User: I have a hemerythrin-like metal-binding protein from Nitrospirota as my target, and a nanobody as the binder.

Target: MIQWDDSLSTGVKEIDDQHKEIIARINKLVSMTDKEKEVELDKTLRFLGGYVIDHFNHEEEYMIKYQYPEYDEHKGEHIKFLKSYSSLKKLFDSEGSSSLIINATEKQAVEWLVKHIQQIDKKMAFFLKSRMKKA

Starting binder: DVQLVESGGGVVQPGGSLRLSCVASGYDFLFYLMGWYRQAPGKEREKVAHITNIGRTNYADSAKGRFTISRDESKNTVYLQMNSLRPEDTAAYYCRADDYVEQVDYWGQGTLVTVSS

Predicted complex (target, then binder):
Amino acid sequence: MIQWDDSLSTGVKEIDDQHKEIIARINKLVSMTDKEKEVELDKTLRFLGGYVIDHFNHEEEYMIKYQYPEYDEHKGEHIKFLKSYSSLKKLFDSEGSSSLIINATEKQAVEWLVKHIQQIDKKMAFFLKSRMKKA
Amino acid sequence: DVQLVESGGGVVQPGGSLRLSCVASGYDFLFYLMGWYRQAPGKEREKVAHITNIGRTNYADSAKGRFTISRDESKNTVYLQMNSLRPEDTAAYYCRADDYVEQVDYWGQGTLVTVSS
């Protein structure tokens, strides 16, 4: 369960709002009972993946617009996460739900998101804010 | 293998309307951003609109208020409703599917829209 606090804020409202929505969807995934997962898990994973892709595209549009020098590295982290997420989703689809696969998916999503925001997104946001003021 | 087939283009008068369709096959819509692009003679291809698998939309300024992108997942179809058409909307319109994970995109063959009196 991820709690939003100011340590996760990038200072860019639009990015922060999207991060809050991703957190809400991860928290929904983590809080589901086994019964709920039998019915809703596939839909939940689909929506999380779709929202994450939309969010990554949005950040990348900002990075291109303002010529962020570490764009390739940052986008590489986005692609790497989605490849891992897609692989876990495909394994889940073929093998069915198990506590090990579900726990790995939840742990990956939680750990990656917090690290990415704190180490990568905040660095990007610091650069973007300086350029957005001059634009 | 992803295939995109556009239809619904044609010749209309200024102020008229057209609805373009893009039927997609072989796609995994978890990872695809779908969109419409257009290319007028002698110009670069430009984005008109896109829609995500969760239904979020984005429009170029030239399309806002006049064009609407939508999708019907049961029919694997993405639509572009074009209203209040102007001569400057004359172009070949292309459907695009963007695979974020593999970093490739797919394009349809295009459908021609001509707006003239």

Where do they meet?

Reply: On a helical face of the target. The structures are computed, as is every verdict on whether binding rises, falls or holds; nothing is measured. Numbering runs sequentially along each chain, not by an antibody scheme.

In the binder's CDR1, L30 rests on target R46, and F31 on target I53 and S86. In CDR2, T52 and R56 meet target D54, while I54 covers target F47, G50 and Y51. In CDR3, Y100, V101 and Q103 reach a stretch including target E60, I79 and L82. This design is our first baseline.

User: Do the binder substitutions N to A at position 53 and Q to L at position 103 enhance binding?

Reply: No, they reduce predicted binding. N53 only grazes the target, and alanine makes no lasting contact. Q103 hydrogen-bonds to target K75 and touches I79, whereas leucine, with no polar tip, lies against target K83. Binder Y100 also loses contacts, so the cost may be shared.

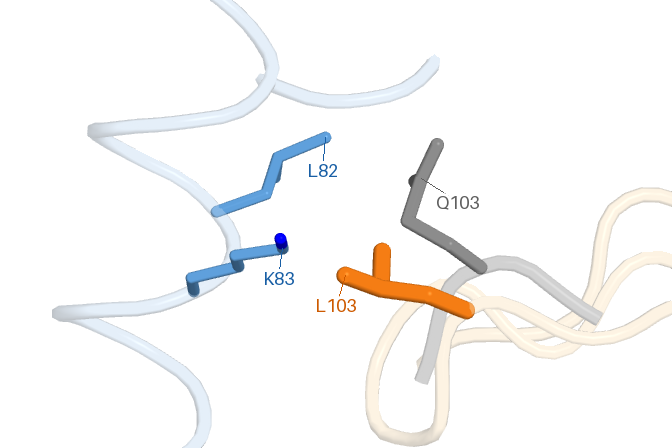
Q to L at position 103 near target L82 and K83, with the old binder laid onto the new pose, the old side chain gray, the new orange and target residues blue. Dashes in these pictures mark polar contacts in a single prediction; only those that persist from model to model count as bonds in the text.

User: Would L to Q at position 33 with Y to I at position 100 be preferred over the baseline?

Reply: No, the baseline is predicted to bind better. Either residue at 33 merely brushes target N57. Y100 spreads over target I53, F56, N57, H78, I79 and L82 and hydrogen-bonds to E60. Isoleucine keeps only I53, and the binder shifts. A shorter side chain unable to hydrogen-bond plausibly fits less well.

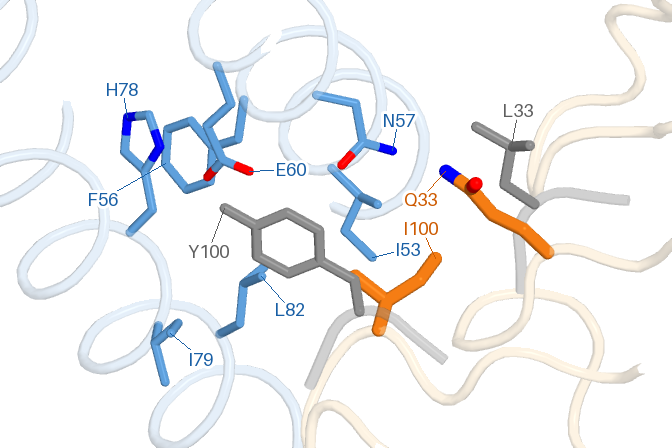
Y to I at position 100 and L to Q at position 33, with target I53, N57, E60 and L82.

User: If I introduce F to V at position 29 and H to E at position 50, does binding go down?

Reply: No, it holds about steady in the prediction. Position 29 has no persistent target contact either way, and glutamate at 50 gives up only a marginal touch on target E61. The baseline stays.

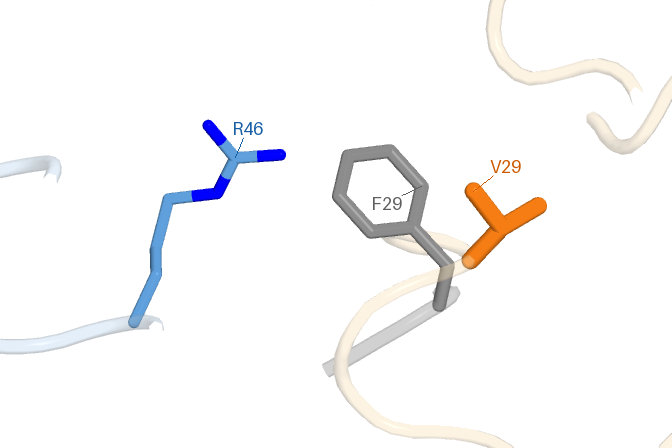
F to V at position 29, with target R46.

User: Do F to V at position 31 and N to I at position 53 give the target a stronger partner?

Reply: No, a roughly equivalent one, as modelled. Valine loses the ring's contacts with target I53 and S86, but isoleucine settles against target G50, and binder D28 gains a salt bridge to target K90. These may cancel out. Neither substitution is kept.

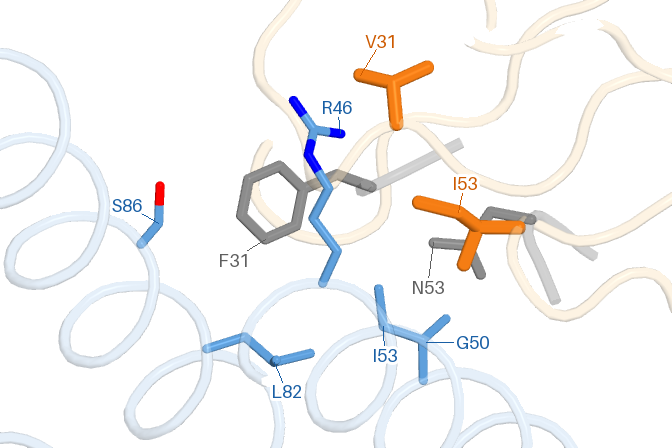
F to V at position 31 and N to I at position 53, with target G50, I53 and S86.

User: Is binding enhanced by R to D at position 56, Y to H at position 100 and V to Y at position 101?

Reply: No, predicted binding falls sharply, and the design cannot be placed reliably. Aspartate replaces the salt-bridge partner of target D54 with a like charge, histidine shortens the reach at 100, and tyrosine adds bulk where valine meets target L82 and K83. Any of these could be responsible.

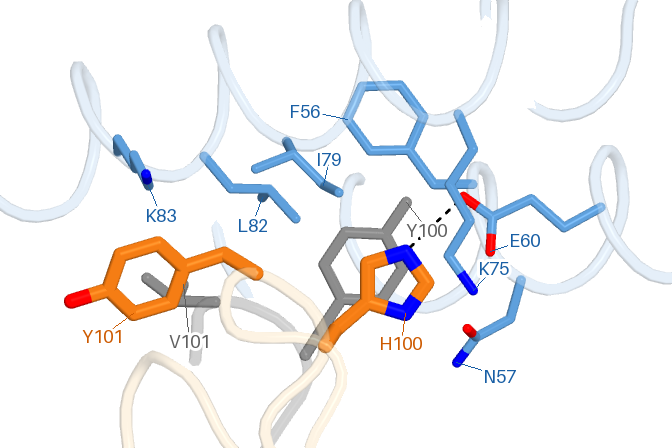
Y to H at position 100 and V to Y at position 101, with target E60, L82 and K83.

User: Would you prefer F to W at position 31 with T to K at position 52 to the baseline?

Reply: Yes, this design is predicted to bind better and becomes the baseline. Tryptophan keeps target I53 and S86, extends to G49, Y85 and K89, and donates a hydrogen bond to the R46 backbone, which phenylalanine cannot do. Lysine still lies against target D54 and adds a salt bridge to E61. Binder N53 now hydrogen-bonds to target D54, while binder R56 lets go of it. Both substitutions could contribute.

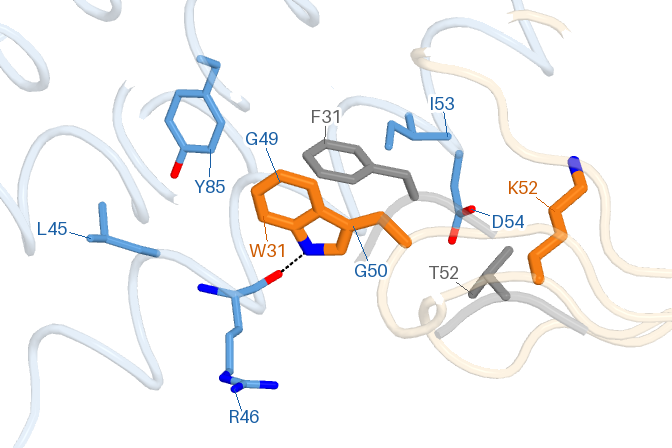
F to W at position 31 and T to K at position 52, with target R46, I53, D54 and Y85.

User: With I to N at position 54 and V to K at position 101, does binding drop?

Reply: Yes, the predicted drop is large, with no dependable binding mode. Binder I54 lies on target F47 and Y51, and V101 on target L82, K83 and S86. Polar replacements probably suit these surfaces poorly, and lysine could also be repelled by K83.

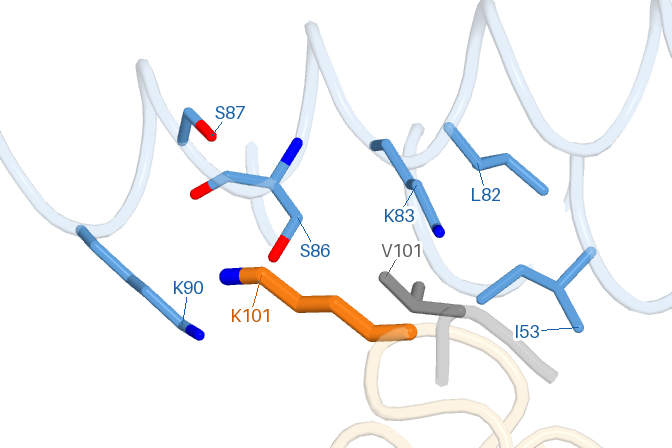
V to K at position 101, laid onto the earlier design's pose, with target L82, K83 and S86.

User: Do D to I at position 28 and Y to N at position 100 make a stronger partner?

Reply: No, a much weaker one by prediction, and its placement is uncertain. D28 has no stable target contact in this baseline, so I suspect position 100, where asparagine may be too short to replace tyrosine's packing or its bond to target E60.

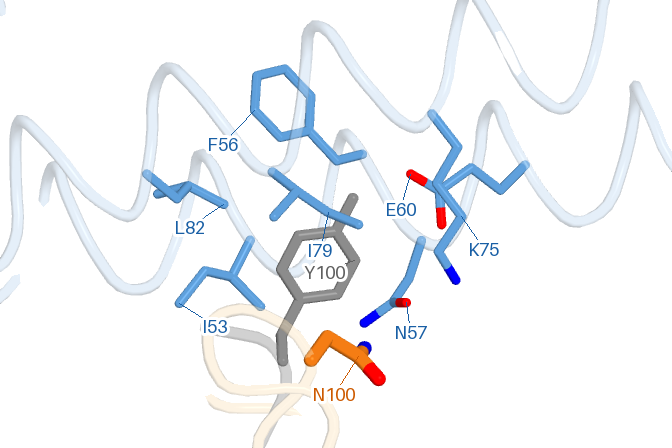
Y to N at position 100, laid onto the earlier design's pose, with target I53, N57 and E60.

User: Do K to Q at position 52, N to Q at position 53 and Q to M at position 103 improve binding?

Reply: No, they lower predicted binding. Position 52 loses its salt bridge to target E61, 53 its hydrogen bonds to target D54, and 103 its bond to target K75. Some packing survives at each, and binder R56 pairs with D54 again, but that apparently does not compensate.

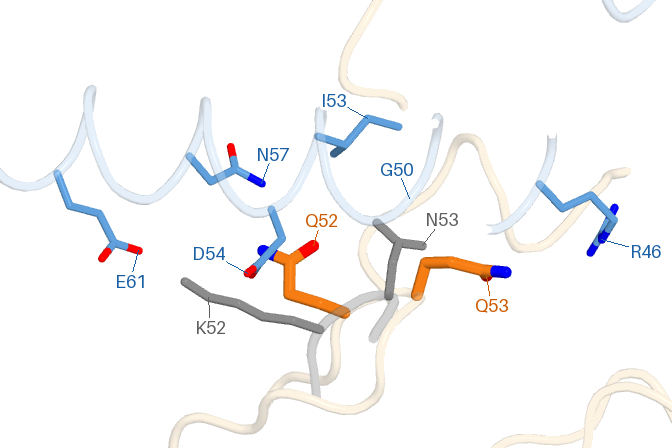
N to Q at position 53 and K to Q at position 52, with target G50, D54 and E61.

User: Would L to I at position 33, K to S at position 52 and N to F at position 53 be preferred?

Reply: Yes, modelled binding is better, and all three carry forward. Isoleucine reaches target I53 and N57, where leucine had no firm contact. Serine gives up the salt bridge to target E61 but hydrogen-bonds to D54, and binder H50 picks up E61. Phenylalanine trades asparagine's bonds to D54 for a place against target R46 and G50. Glycine leaves the helix surface open, which may suit a flat ring.

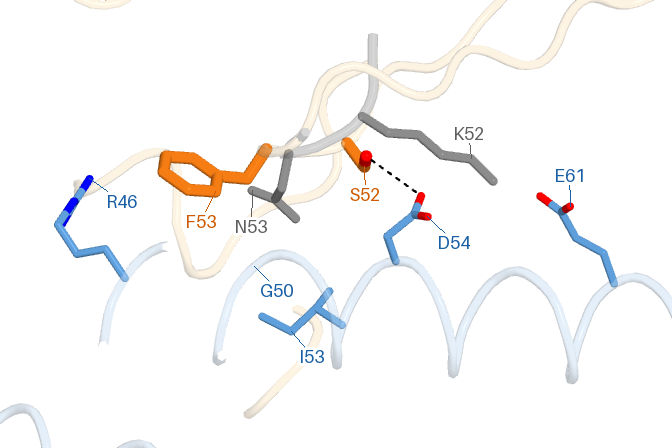
N to F at position 53 and K to S at position 52, with target R46, G50 and D54.

User: If I introduce D to S at position 28, F to N at position 53 and N to Y at position 58, does binding fall?

Reply: Yes, it is expected to fall. In this baseline, D28 forms a salt bridge with target R46 and F53 leans on that same arginine; both contacts disappear. Tyrosine at 58 finds no partner, and binder H50 and R56 lose their links to target E61. Releasing R46 is a likely part of the cost.

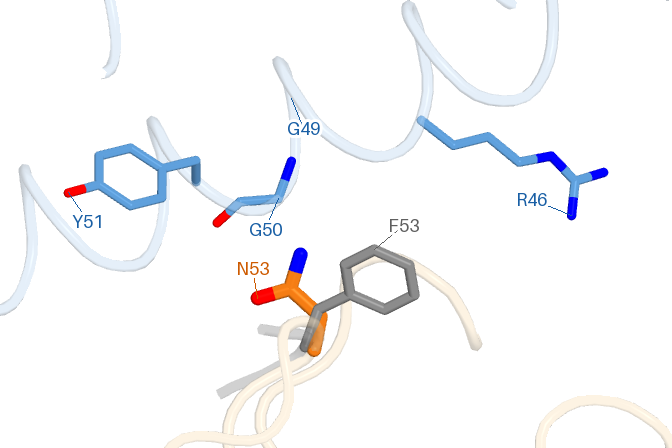
F to N at position 53, with target R46 and G50.

User: Do S to R at position 52 and I to R at position 54 give a stronger partner?

Reply: No, a weaker one, as computed. R52 forms salt bridges with target D54 and E61, but R54, though lying along target F47 and Y51, brings its charge close to target R25. The binder shifts, and F53 leaves target R46. Repulsion and displacement may outweigh the new bridges.

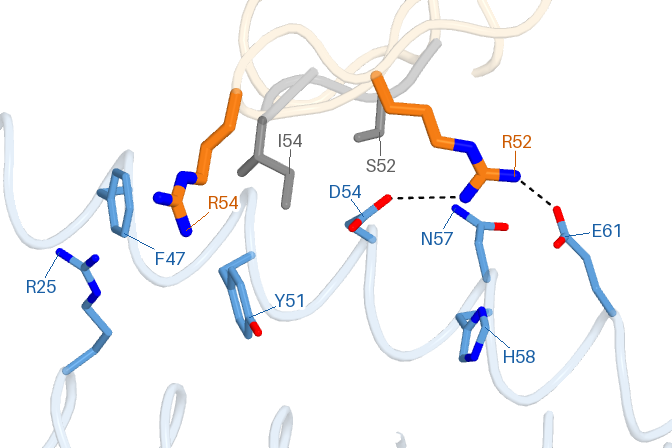
I to R at position 54 and S to R at position 52, with target R25, Y51, D54 and E61.

User: Is binding enhanced by I to L at position 54, R to L at position 56 and V to L at position 101?

Reply: No, predicted binding is greatly reduced. The leucines at 54 and 101 cover much the same surfaces as before. L56 still touches target D54, but loses arginine's contact with H58 and its salt bridges to D54 and E61. Leaving those acids without the positive charge is the likeliest cause.

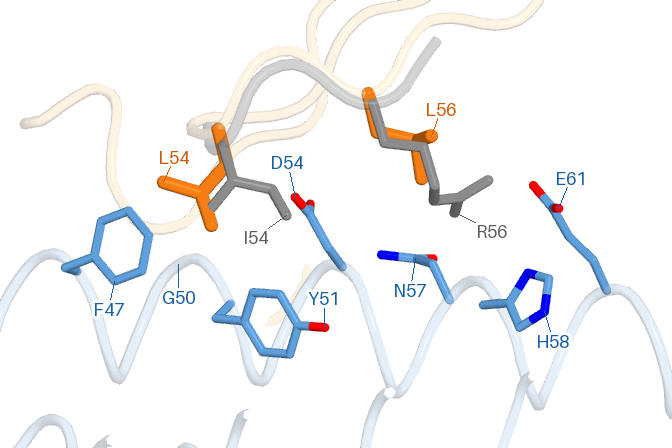
I to L at position 54 and R to L at position 56, with target Y51, D54, H58 and E61.

User: Would I to L at position 33 with V to T at position 101 beat the baseline?

Reply: No, the predictions favor the baseline. Leucine withdraws from target I53 and only skims N57. Threonine resembles valine in shape but is more polar, and retains target L82 without K83 or S86. Binder R56 also loses its bridge to target E61. Thinner packing may explain the decline.

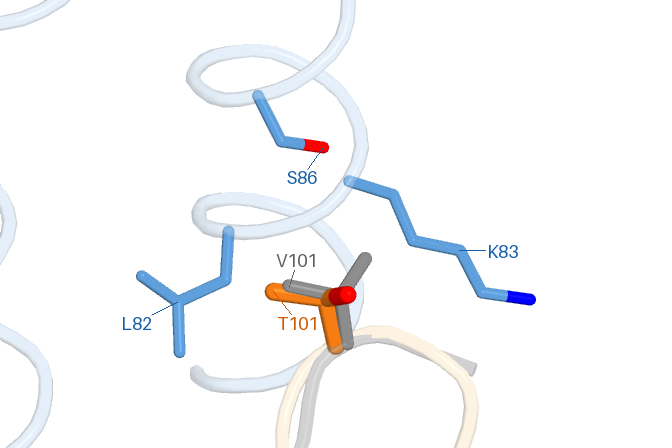
V to T at position 101, with target L82, K83 and S86.

User: With M to V at position 34 and Y to Q at position 100, does binding go down?

Reply: No, it goes up in the prediction, and both are kept. Neither residue at 34 engages the target. Glutamine retains target I53 and hydrogen-bonds to N57, giving up F56, E60 and L82. Binder R56 gains hydrogen bonds to target H58 and the D54 backbone, while binder I33 and H50 lose their contacts. Given these losses, the contacts do not fully explain the gain.

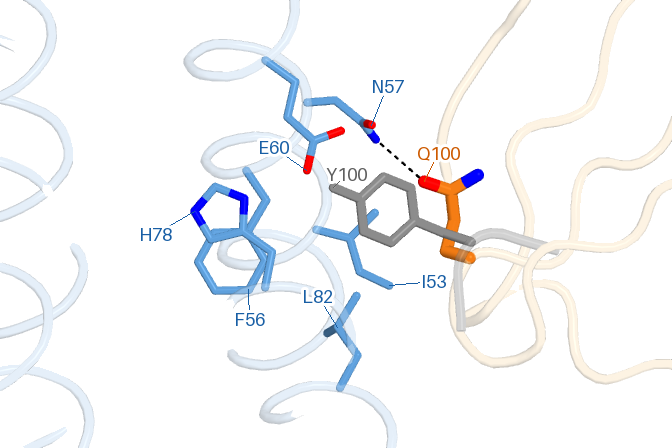
Y to Q at position 100, with target I53, N57 and E60.

User: Which design is best overall?

Reply: That last one, with a confidently modelled interface and far better predicted binding than the start.

Final binder: DVQLVESGGGVVQPGGSLRLSCVASGYDFLWYIVGWYRQAPGKEREKVAHISFIGRTNYADSAKGRFTISRDESKNTVYLQMNSLRPEDTAAYYCRADDQVEQVDYWGQGTLVTVSS

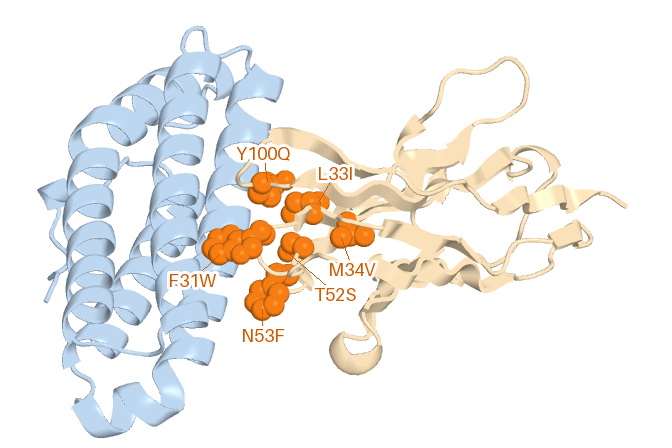
The final complex, with the target pale blue, the binder pale orange and side chains that differ from the start as orange spheres.

User: What does this target want from a binder?

Reply: Substitutions came in groups, so individual roles are inferred. The predictions favor tryptophan at binder position 31, against target I53, Y85, S86 and K89, and aspartate at 28 with phenylalanine at 53 to hold target R46. They favor compact hydrophobic residues at 54 and 101: isoleucine over target F47, G50 and Y51, and valine against target L82, K83 and S86.

The target's acidic D54 and E61 suit serine at 52 and arginine at 56. Position 100 need not be aromatic: glutamine, touching target I53 and bonding to N57, features in the best design, while designs with isoleucine, histidine or asparagine there fare worse. Keep glutamine at 103, beside target I79.

The predictions argue against removing the positive charge at 56, placing one near target R25, or making 54 or 101 polar.